The target is an Hfq-related domain-containing protein from Nostocales.

Target sequence: MLTTEFDTSLPSIRQVQTLIKQTAVVEFKLLTGDLLTGRVIWQDPNCVCIVDENSQQTTVWKQAIAYIKSVNS

Starting nanobody, numbered sequentially along the chain: QVQLQESGGGLVQPGGSLRLSCAASGSISDDYVVGWYRQVPGKERELVATIFPDDGTTFADSARGRFTISRGNAKNTVYLQMNNLKPEDTAVYYCWSIRTWGYPEETWGQGTQVTVSS

Predicted structure:
Amino acid sequence: MLTTEFDTSLPSIRQVQTLIKQTAVVEFKLLTGDLLTGRVIWQDPNCVCIVDENSQQTTVWKQAIAYIKSVNS
Amino acid sequence: QVQLQESGGGLVQPGGSLRLSCAASGSISDDYVVGWYRQVPGKERELVATIFPDDGTTFADSARGRFTISRGNAKNTVYLQMNNLKPEDTAVYYCWSIRTWGYPEETWGQGTQVTVSS
């Protein structure tokens, strides 16, 4: 069992939380090569959950993410 | 743990309107996303509308243009305004919330029946 501390002082955690609060559309590039686009509805130590335009939710393990970026910057 | 209680369901004719309310027993801080699911018997729950901490909203395609979601001044209440209702909107509607960081925990209401029938 992994025990993972959720460190709210990390800029990466704060950045994702800001994106959630602002209902930002975010692109997630996965290590599989897939590109997911949606709004983040929550994050925990290991995962983010994204809702797309069809209200379908996808939970993504953070270790599988190559990068994120805001759409229409 | 926050407890959620829905109200406002009922029987309405096609083209009519209903306003559902979701009251939280505790404070809904700006760390929560709140939304509405609906469930037709024999089918899985469908996310219909979501309101984010900055009052941004999202909607399923089936709700687009007909439903709105808003937050009450007391911060413990979320409303789903449903207009131009169709028989396909008949379902049990559930208020739902999730804490957006740390160790997210889902909370579900008990459900309120909406029936659209002539």

All structures and binding effects described here are computed predictions, not measurements.

What does p.Tyr103Gly do, removing a CDR3 side chain that hydrogen-bonds to the backbone of target Thr4 and rests against target Pro45?

Prediction: The modelled interaction is about unchanged, and the starting nanobody remains the reference. Gly103 only grazes target Asp44, and binder Trp101 loses contact with target Thr8, Ile13 and Gln17. These contacts appear dispensable.

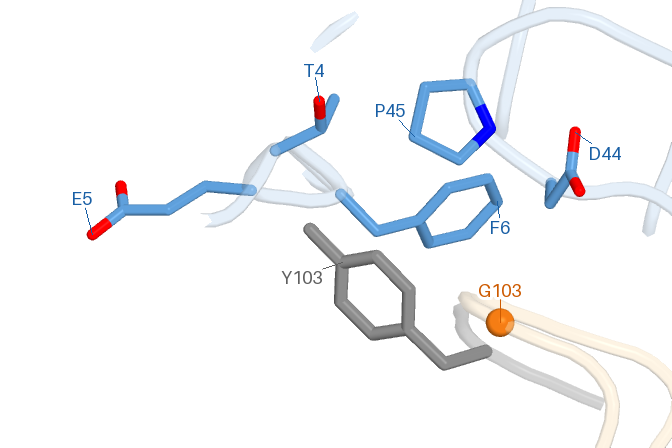
The replacement p.Tyr103Gly, old residue in gray and new in orange, with target Thr4, Asp44 and Pro45 in blue. The close-ups each come from a single predicted structure, whose polar contacts are dashed; the text counts only contacts that most of the models share.

Binder Pro53 in CDR2 lies against target Lys21, and Ile98 in CDR3 against target Trp42. What follows from p.Pro53Gly with p.Ile98Phe?

Prediction: The modelled interaction gets weaker, and the variant cannot be placed reliably. Glycine may loosen CDR2, or phenylalanine may crowd the target's tryptophan.

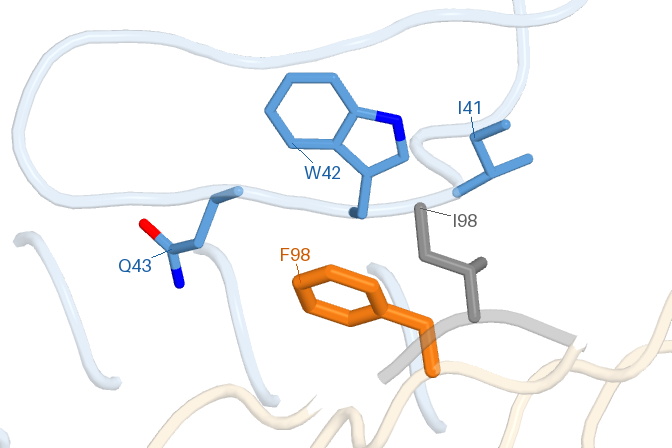
The replacement p.Ile98Phe beside target Ile41, Trp42 and Gln43.

In CDR3, Trp96 brushes target Ile41 and Gln57, while Pro104 sits against target Trp42, Gln43 and Asp44. How do p.Trp96Leu and p.Pro104Trp fare together?

Prediction: They are predicted to weaken binding greatly. No dependable complex emerges; possibly tryptophan cannot fit where the compact proline meets the target strand.

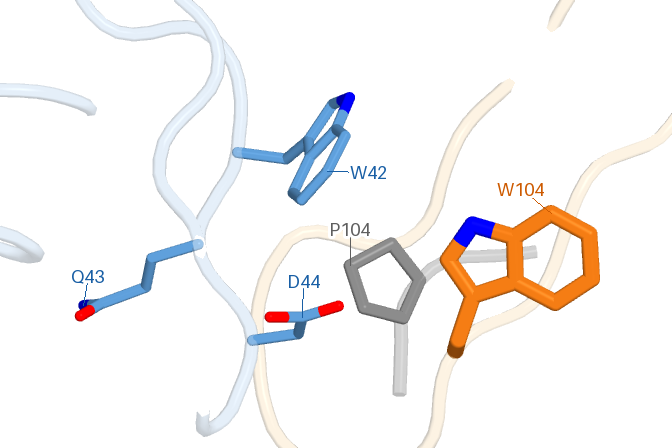
The replacement p.Pro104Trp, overlaid on the reference pose, with target Trp42, Gln43 and Asp44.

Asp31 in CDR1 forms a salt bridge with target Lys21. What if p.Asp31Asn removes its charge while p.Ile98Leu reshapes the side chain on target Trp42?

Prediction: Modelled binding stays level, and neither replacement is kept. Asn31 hydrogen-bonds to target Gln17, Leu98 touches target Ile41 and Trp42, and binder Tyr37 loses its hydrogen bond to target Gln57. Gains and losses may cancel.

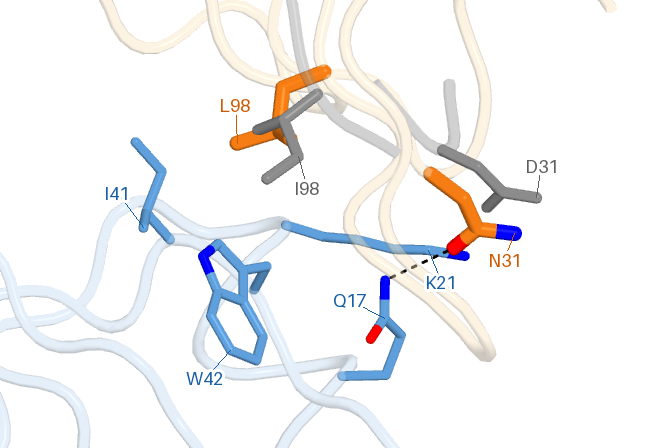
The replacements p.Ile98Leu and p.Asp31Asn with target Gln17, Lys21, Ile41 and Trp42.

Do p.Gly56Tyr and p.Tyr103Trp matter, given that Gly56 in CDR2 scarcely reaches target Thr23 and Tyr103 contacts target Thr4 and Pro45?

Prediction: The pair is predicted to weaken binding. Either larger side chain could cause crowding, but without a trustworthy arrangement the cause stays open.

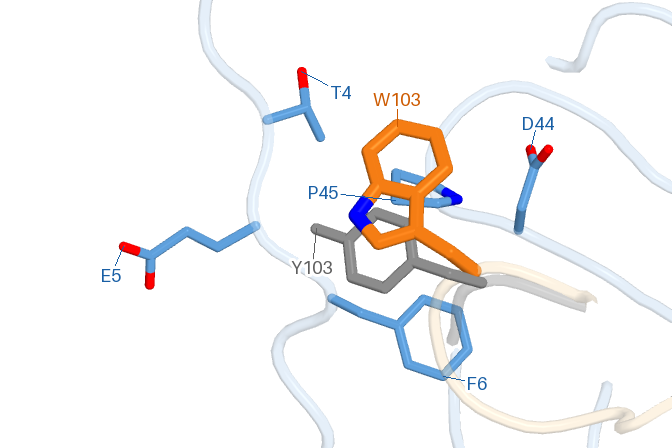
The replacement p.Tyr103Trp near target Thr4, Phe6 and Pro45.

Thr58 in CDR2 touches target Arg39. In CDR3, Thr100 hydrogen-bonds to target Gln17, touches Ile20 and pairs backbones with Gln43, while Trp101 covers target Phe6, Thr8, Ile13 and Gln17. What comes of p.Thr58Leu, p.Thr100Ile and p.Trp101Gly?

Prediction: The modelled interaction gets much stronger, and this variant becomes the reference. Leu58 spans target Arg39 and Val51. Ile100 lies against target Ile20 and Lys21, its backbone bonding to Gln17, which Gly101 hardly touches. Binder Tyr37 and Leu47 gain packing against target Gln57, and binder Trp96 against target Trp42. CDR3 gives up its hydrogen bonds to target Gln43 and Thr4, and its Pro104 leaves target Trp42. A nonpolar residue may suit the target helix while glycine lets the loop resettle, though no replacement can be credited alone.

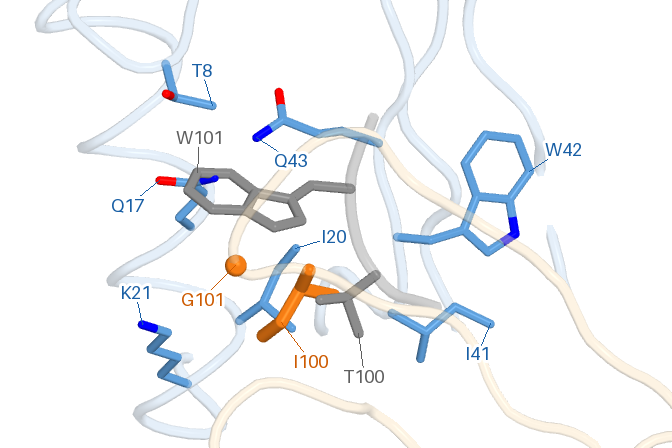
The replacements p.Thr100Ile and p.Trp101Gly with target Gln17, Ile20, Lys21 and Gln43.

Target Lys21 is skimmed by Asp30 in CDR1 and contacted by binder Pro53. Binder Asp54 pairs backbones with it, touches target Gln22 and hydrogen-bonds to target Thr23. What is the effect of p.Asp30Ser, p.Pro53Leu and p.Asp54Leu?

Prediction: The modelled interaction gets far weaker, with no settled binding geometry. CDR2 plausibly needs proline's rigidity, a polar residue at 54, or both.

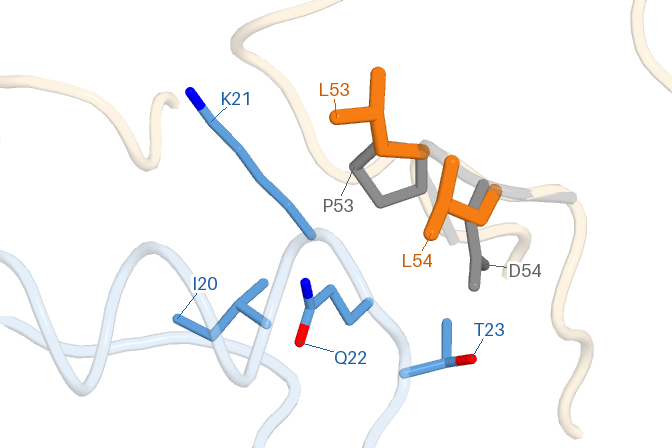
The replacements p.Asp54Leu and p.Pro53Leu with target Lys21, Gln22 and Thr23.

What happens when p.Ile98Val shortens the CDR3 side chain resting on target Trp42?

Prediction: Little changes in modelled binding, so Ile98 stays. Valine still reaches the target's ring, suggesting that a modest aliphatic side chain suffices.

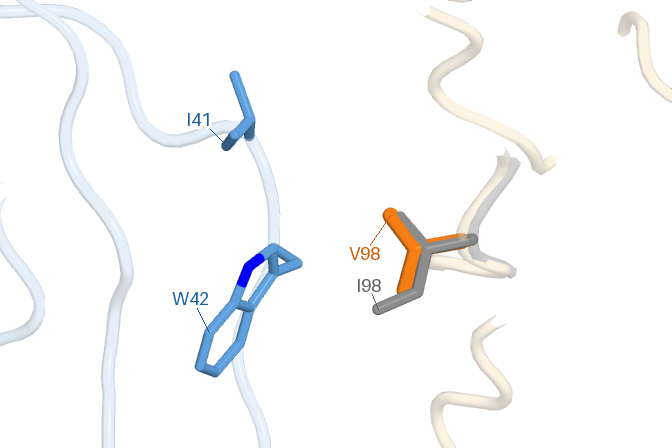
The replacement p.Ile98Val beside target Ile41 and Trp42.

How does p.Pro53Tyr alone affect the CDR2 turn, where proline leans on target Lys21?

Prediction: It is predicted to weaken binding sharply, leaving no credible complex. Proline probably holds the turn in shape, which would also fit the variants containing glycine or leucine here.

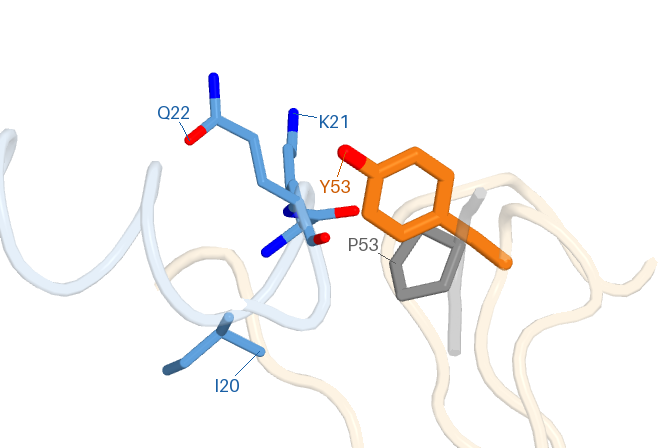
The replacement p.Pro53Tyr with target Ile20, Lys21 and Gln22.

Binder Gly56 grazes target Thr23, Leu58 contacts target Arg39 and Val51, and Ile98 meets target Trp42. What results from p.Gly56Ser, p.Leu58Gln and p.Ile98Phe?

Prediction: A much weaker modelled interaction results, and its contacts cannot be assigned. Phe98 again accompanies a loss, hinting at excess bulk, but the other replacements could be responsible.

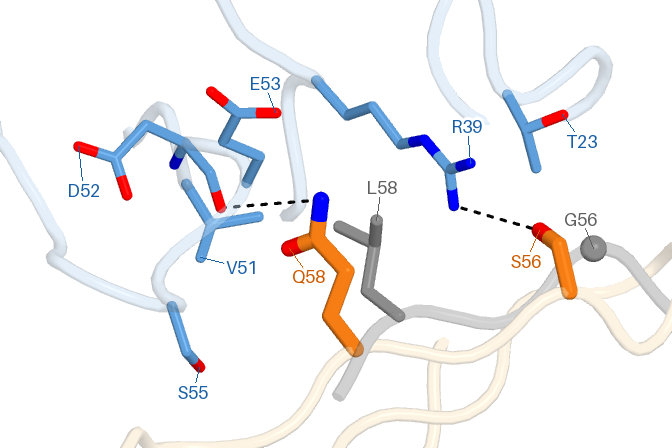
The replacements p.Leu58Gln and p.Gly56Ser with target Thr23, Arg39 and Val51.

Suppose p.Leu58Asp puts a negative charge where leucine meets target Arg39 and Val51. How does the interface respond?

Prediction: The modelled interaction gets far weaker, and the nanobody finds no clear placement. Although the arginine offers a positive partner, a carboxylate may be costly beside the target's nonpolar Val51 and acidic Glu53.

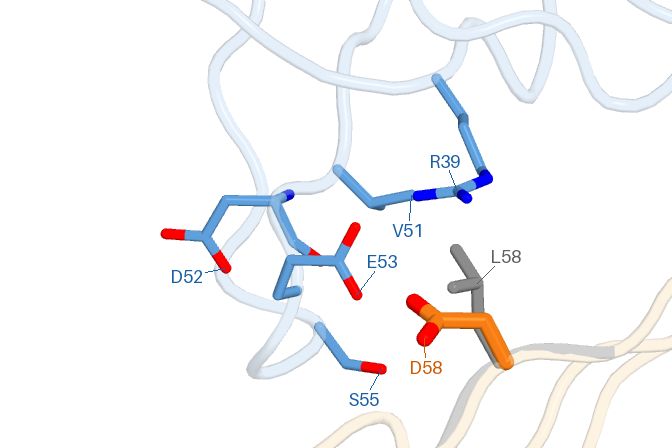
The replacement p.Leu58Asp, overlaid on the reference pose, with target Arg39, Val51 and Glu53.

Phe52 in CDR2 nestles among target Ile20, Thr23, Arg39 and Ile41, binder Asp54 engages target Lys21 through Thr23, and Gly102 in CDR3 skims target Phe6, Thr8 and Gln17. What about p.Phe52Tyr, p.Asp54Tyr and p.Gly102Leu?

Prediction: Together they are predicted to weaken binding severely, and no reliable structure results. An added hydroxyl may not suit phenylalanine's largely nonpolar site, while the other replacements add bulk that could disturb their loops.

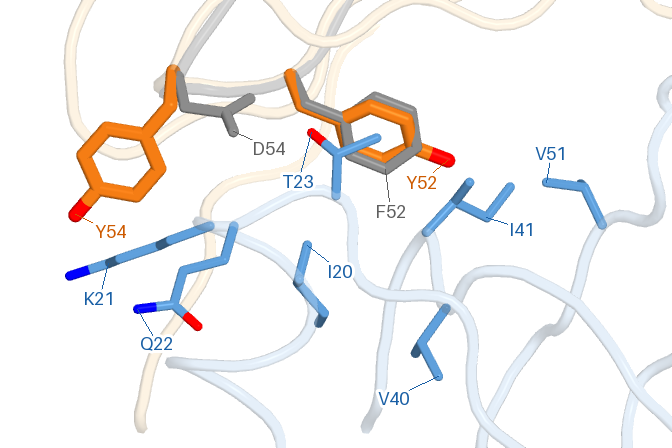
The replacements p.Phe52Tyr and p.Asp54Tyr, overlaid on the reference pose, with target Ile20, Lys21, Thr23 and Ile41.

With binder Asp30 near target Lys21, Pro53 against it, and Tyr103 now on target Phe6 and Pro45, what do p.Asp30Gly, p.Pro53Arg and p.Tyr103Trp produce?

Prediction: The modelled interaction gets much weaker. Gly30 makes no lasting contact, Arg53 still meets target Lys21, and Trp103 adds target Thr4. Binder Phe52 trades target Ile20 for Val51, while binder Val33 and Tyr37 lose packing against target Ile41 and Gln57, respectively. New CDR2 contacts with target Thr23 and Glu53 apparently do not compensate. Arginine may distort the turn or repel the lysine, though its effect is not isolated.

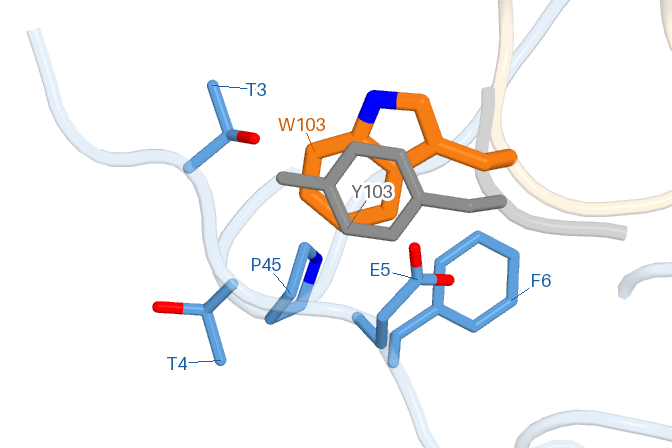
The replacement p.Tyr103Trp with target Thr4, Phe6 and Pro45.

Binder Ile100 touches target Ile20 and Lys21 and bonds through its backbone to target Gln17. What does trimming it with p.Ile100Val do?

Prediction: This is predicted to strengthen binding, and Val100 joins the reference. It preserves those contacts and also packs against target Gln17. Valine may fit the helix more snugly, being about threonine's size but nonpolar.

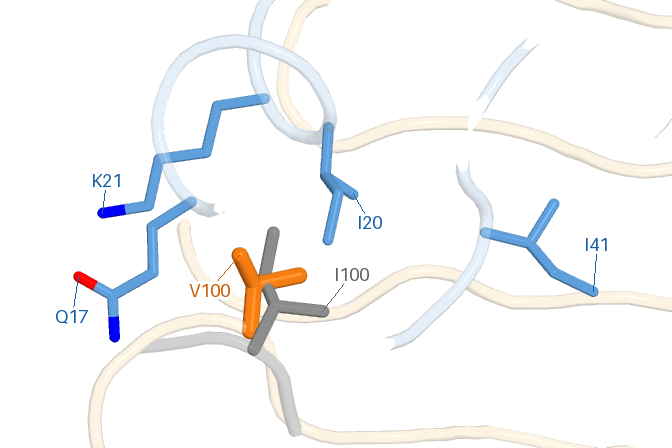
The replacement p.Ile100Val with target Gln17, Ile20 and Lys21.

What if p.Leu58Thr restores the original residue in place of the leucine on target Arg39 and Val51?

Prediction: The modelled interaction holds roughly steady, and Leu58 is retained. Thr58 hydrogen-bonds to target Ser55, perhaps offsetting the lost packing. The earlier large gain therefore probably owes more to binder positions 100 and 101.

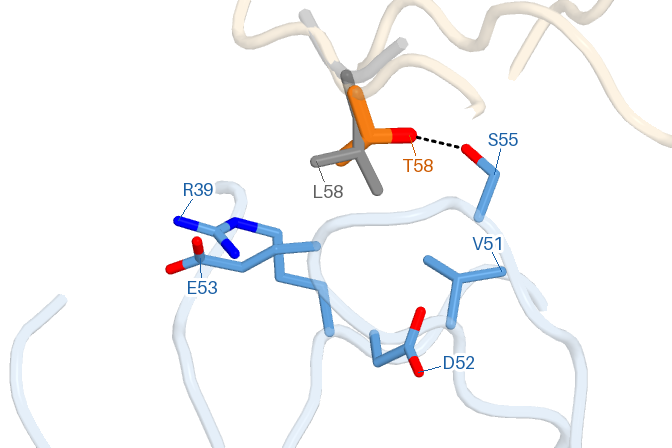
The replacement p.Leu58Thr with target Arg39, Val51 and Ser55.

In CDR2, Thr50 lightly contacts target Ile41, while Asp54 bonds to target Lys21 and Thr23 and touches Gln22. How do p.Thr50Ile and p.Asp54Asn compare with the reference?

Prediction: The modelled interaction gets stronger, and both are kept. Ile50 still only brushes target Ile41. Binder Asn54 retains aspartate's contacts and adds a hydrogen bond to the backbone of target Gln22. In the framework, Leu47 moves from target Ser55 and Gln57 to Val51, and Ala60 loses its bond to target Ser55. Asparagine's amide can donate a hydrogen bond, which may explain the gain, although Ile50 could contribute.

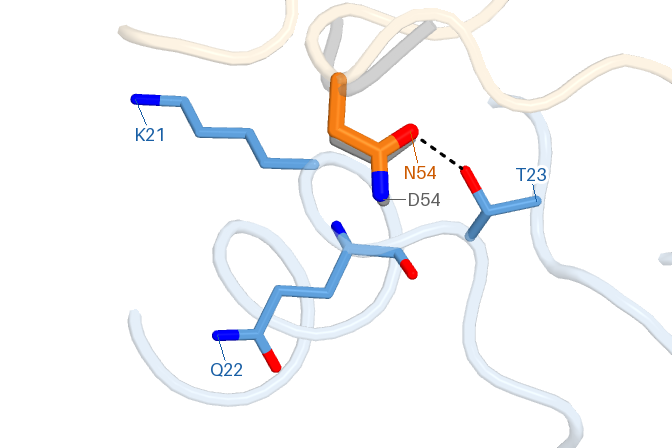
The replacement p.Asp54Asn with target Lys21, Gln22 and Thr23.

The best design overall carries p.Thr50Ile, p.Asp54Asn, p.Thr58Leu, p.Thr100Val and p.Trp101Gly. Its interface is confidently modelled, and its predicted interaction is much stronger than the starting nanobody's.

Final sequence: QVQLQESGGGLVQPGGSLRLSCAASGSISDDYVVGWYRQVPGKERELVAIIFPNDGTLFADSARGRFTISRGNAKNTVYLQMNNLKPEDTAVYYCWSIRVGGYPEETWGQGTQVTVSS

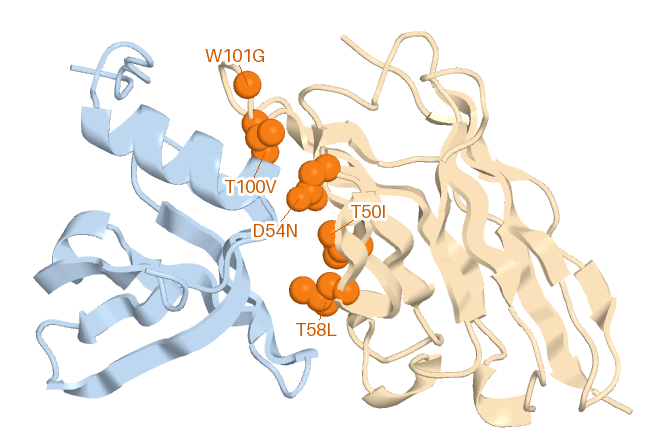
The final complex, with the target pale blue, the binder pale orange and side chains that differ from the start as orange spheres.

The predictions favor a binder that fits closely around the target helix from Gln17 to Gln22 and the strand from Arg39 to Asp44. In CDR2, that means Phe52 against target Ile20 and Ile41, a rigid Pro53 against target Lys21, and a small hydrogen-bonding residue, preferably asparagine, at 54. In CDR3, they favor nonpolar Val100 on the helix, accompanied by Gly101, and an aliphatic residue at 98 on target Trp42, with Trp96 and Pro104 retained. Binder position 58 accepts leucine or threonine, while the Asp31 salt bridge and Tyr103 ring appear optional in the starting design.

The clearest things to avoid in the binder are tyrosine at 53 and aspartate at 58. New or larger aromatics at 52, 54, 56, 98, 103 and 104 also accompany weaker predicted binding, but that evidence comes only from combined replacements.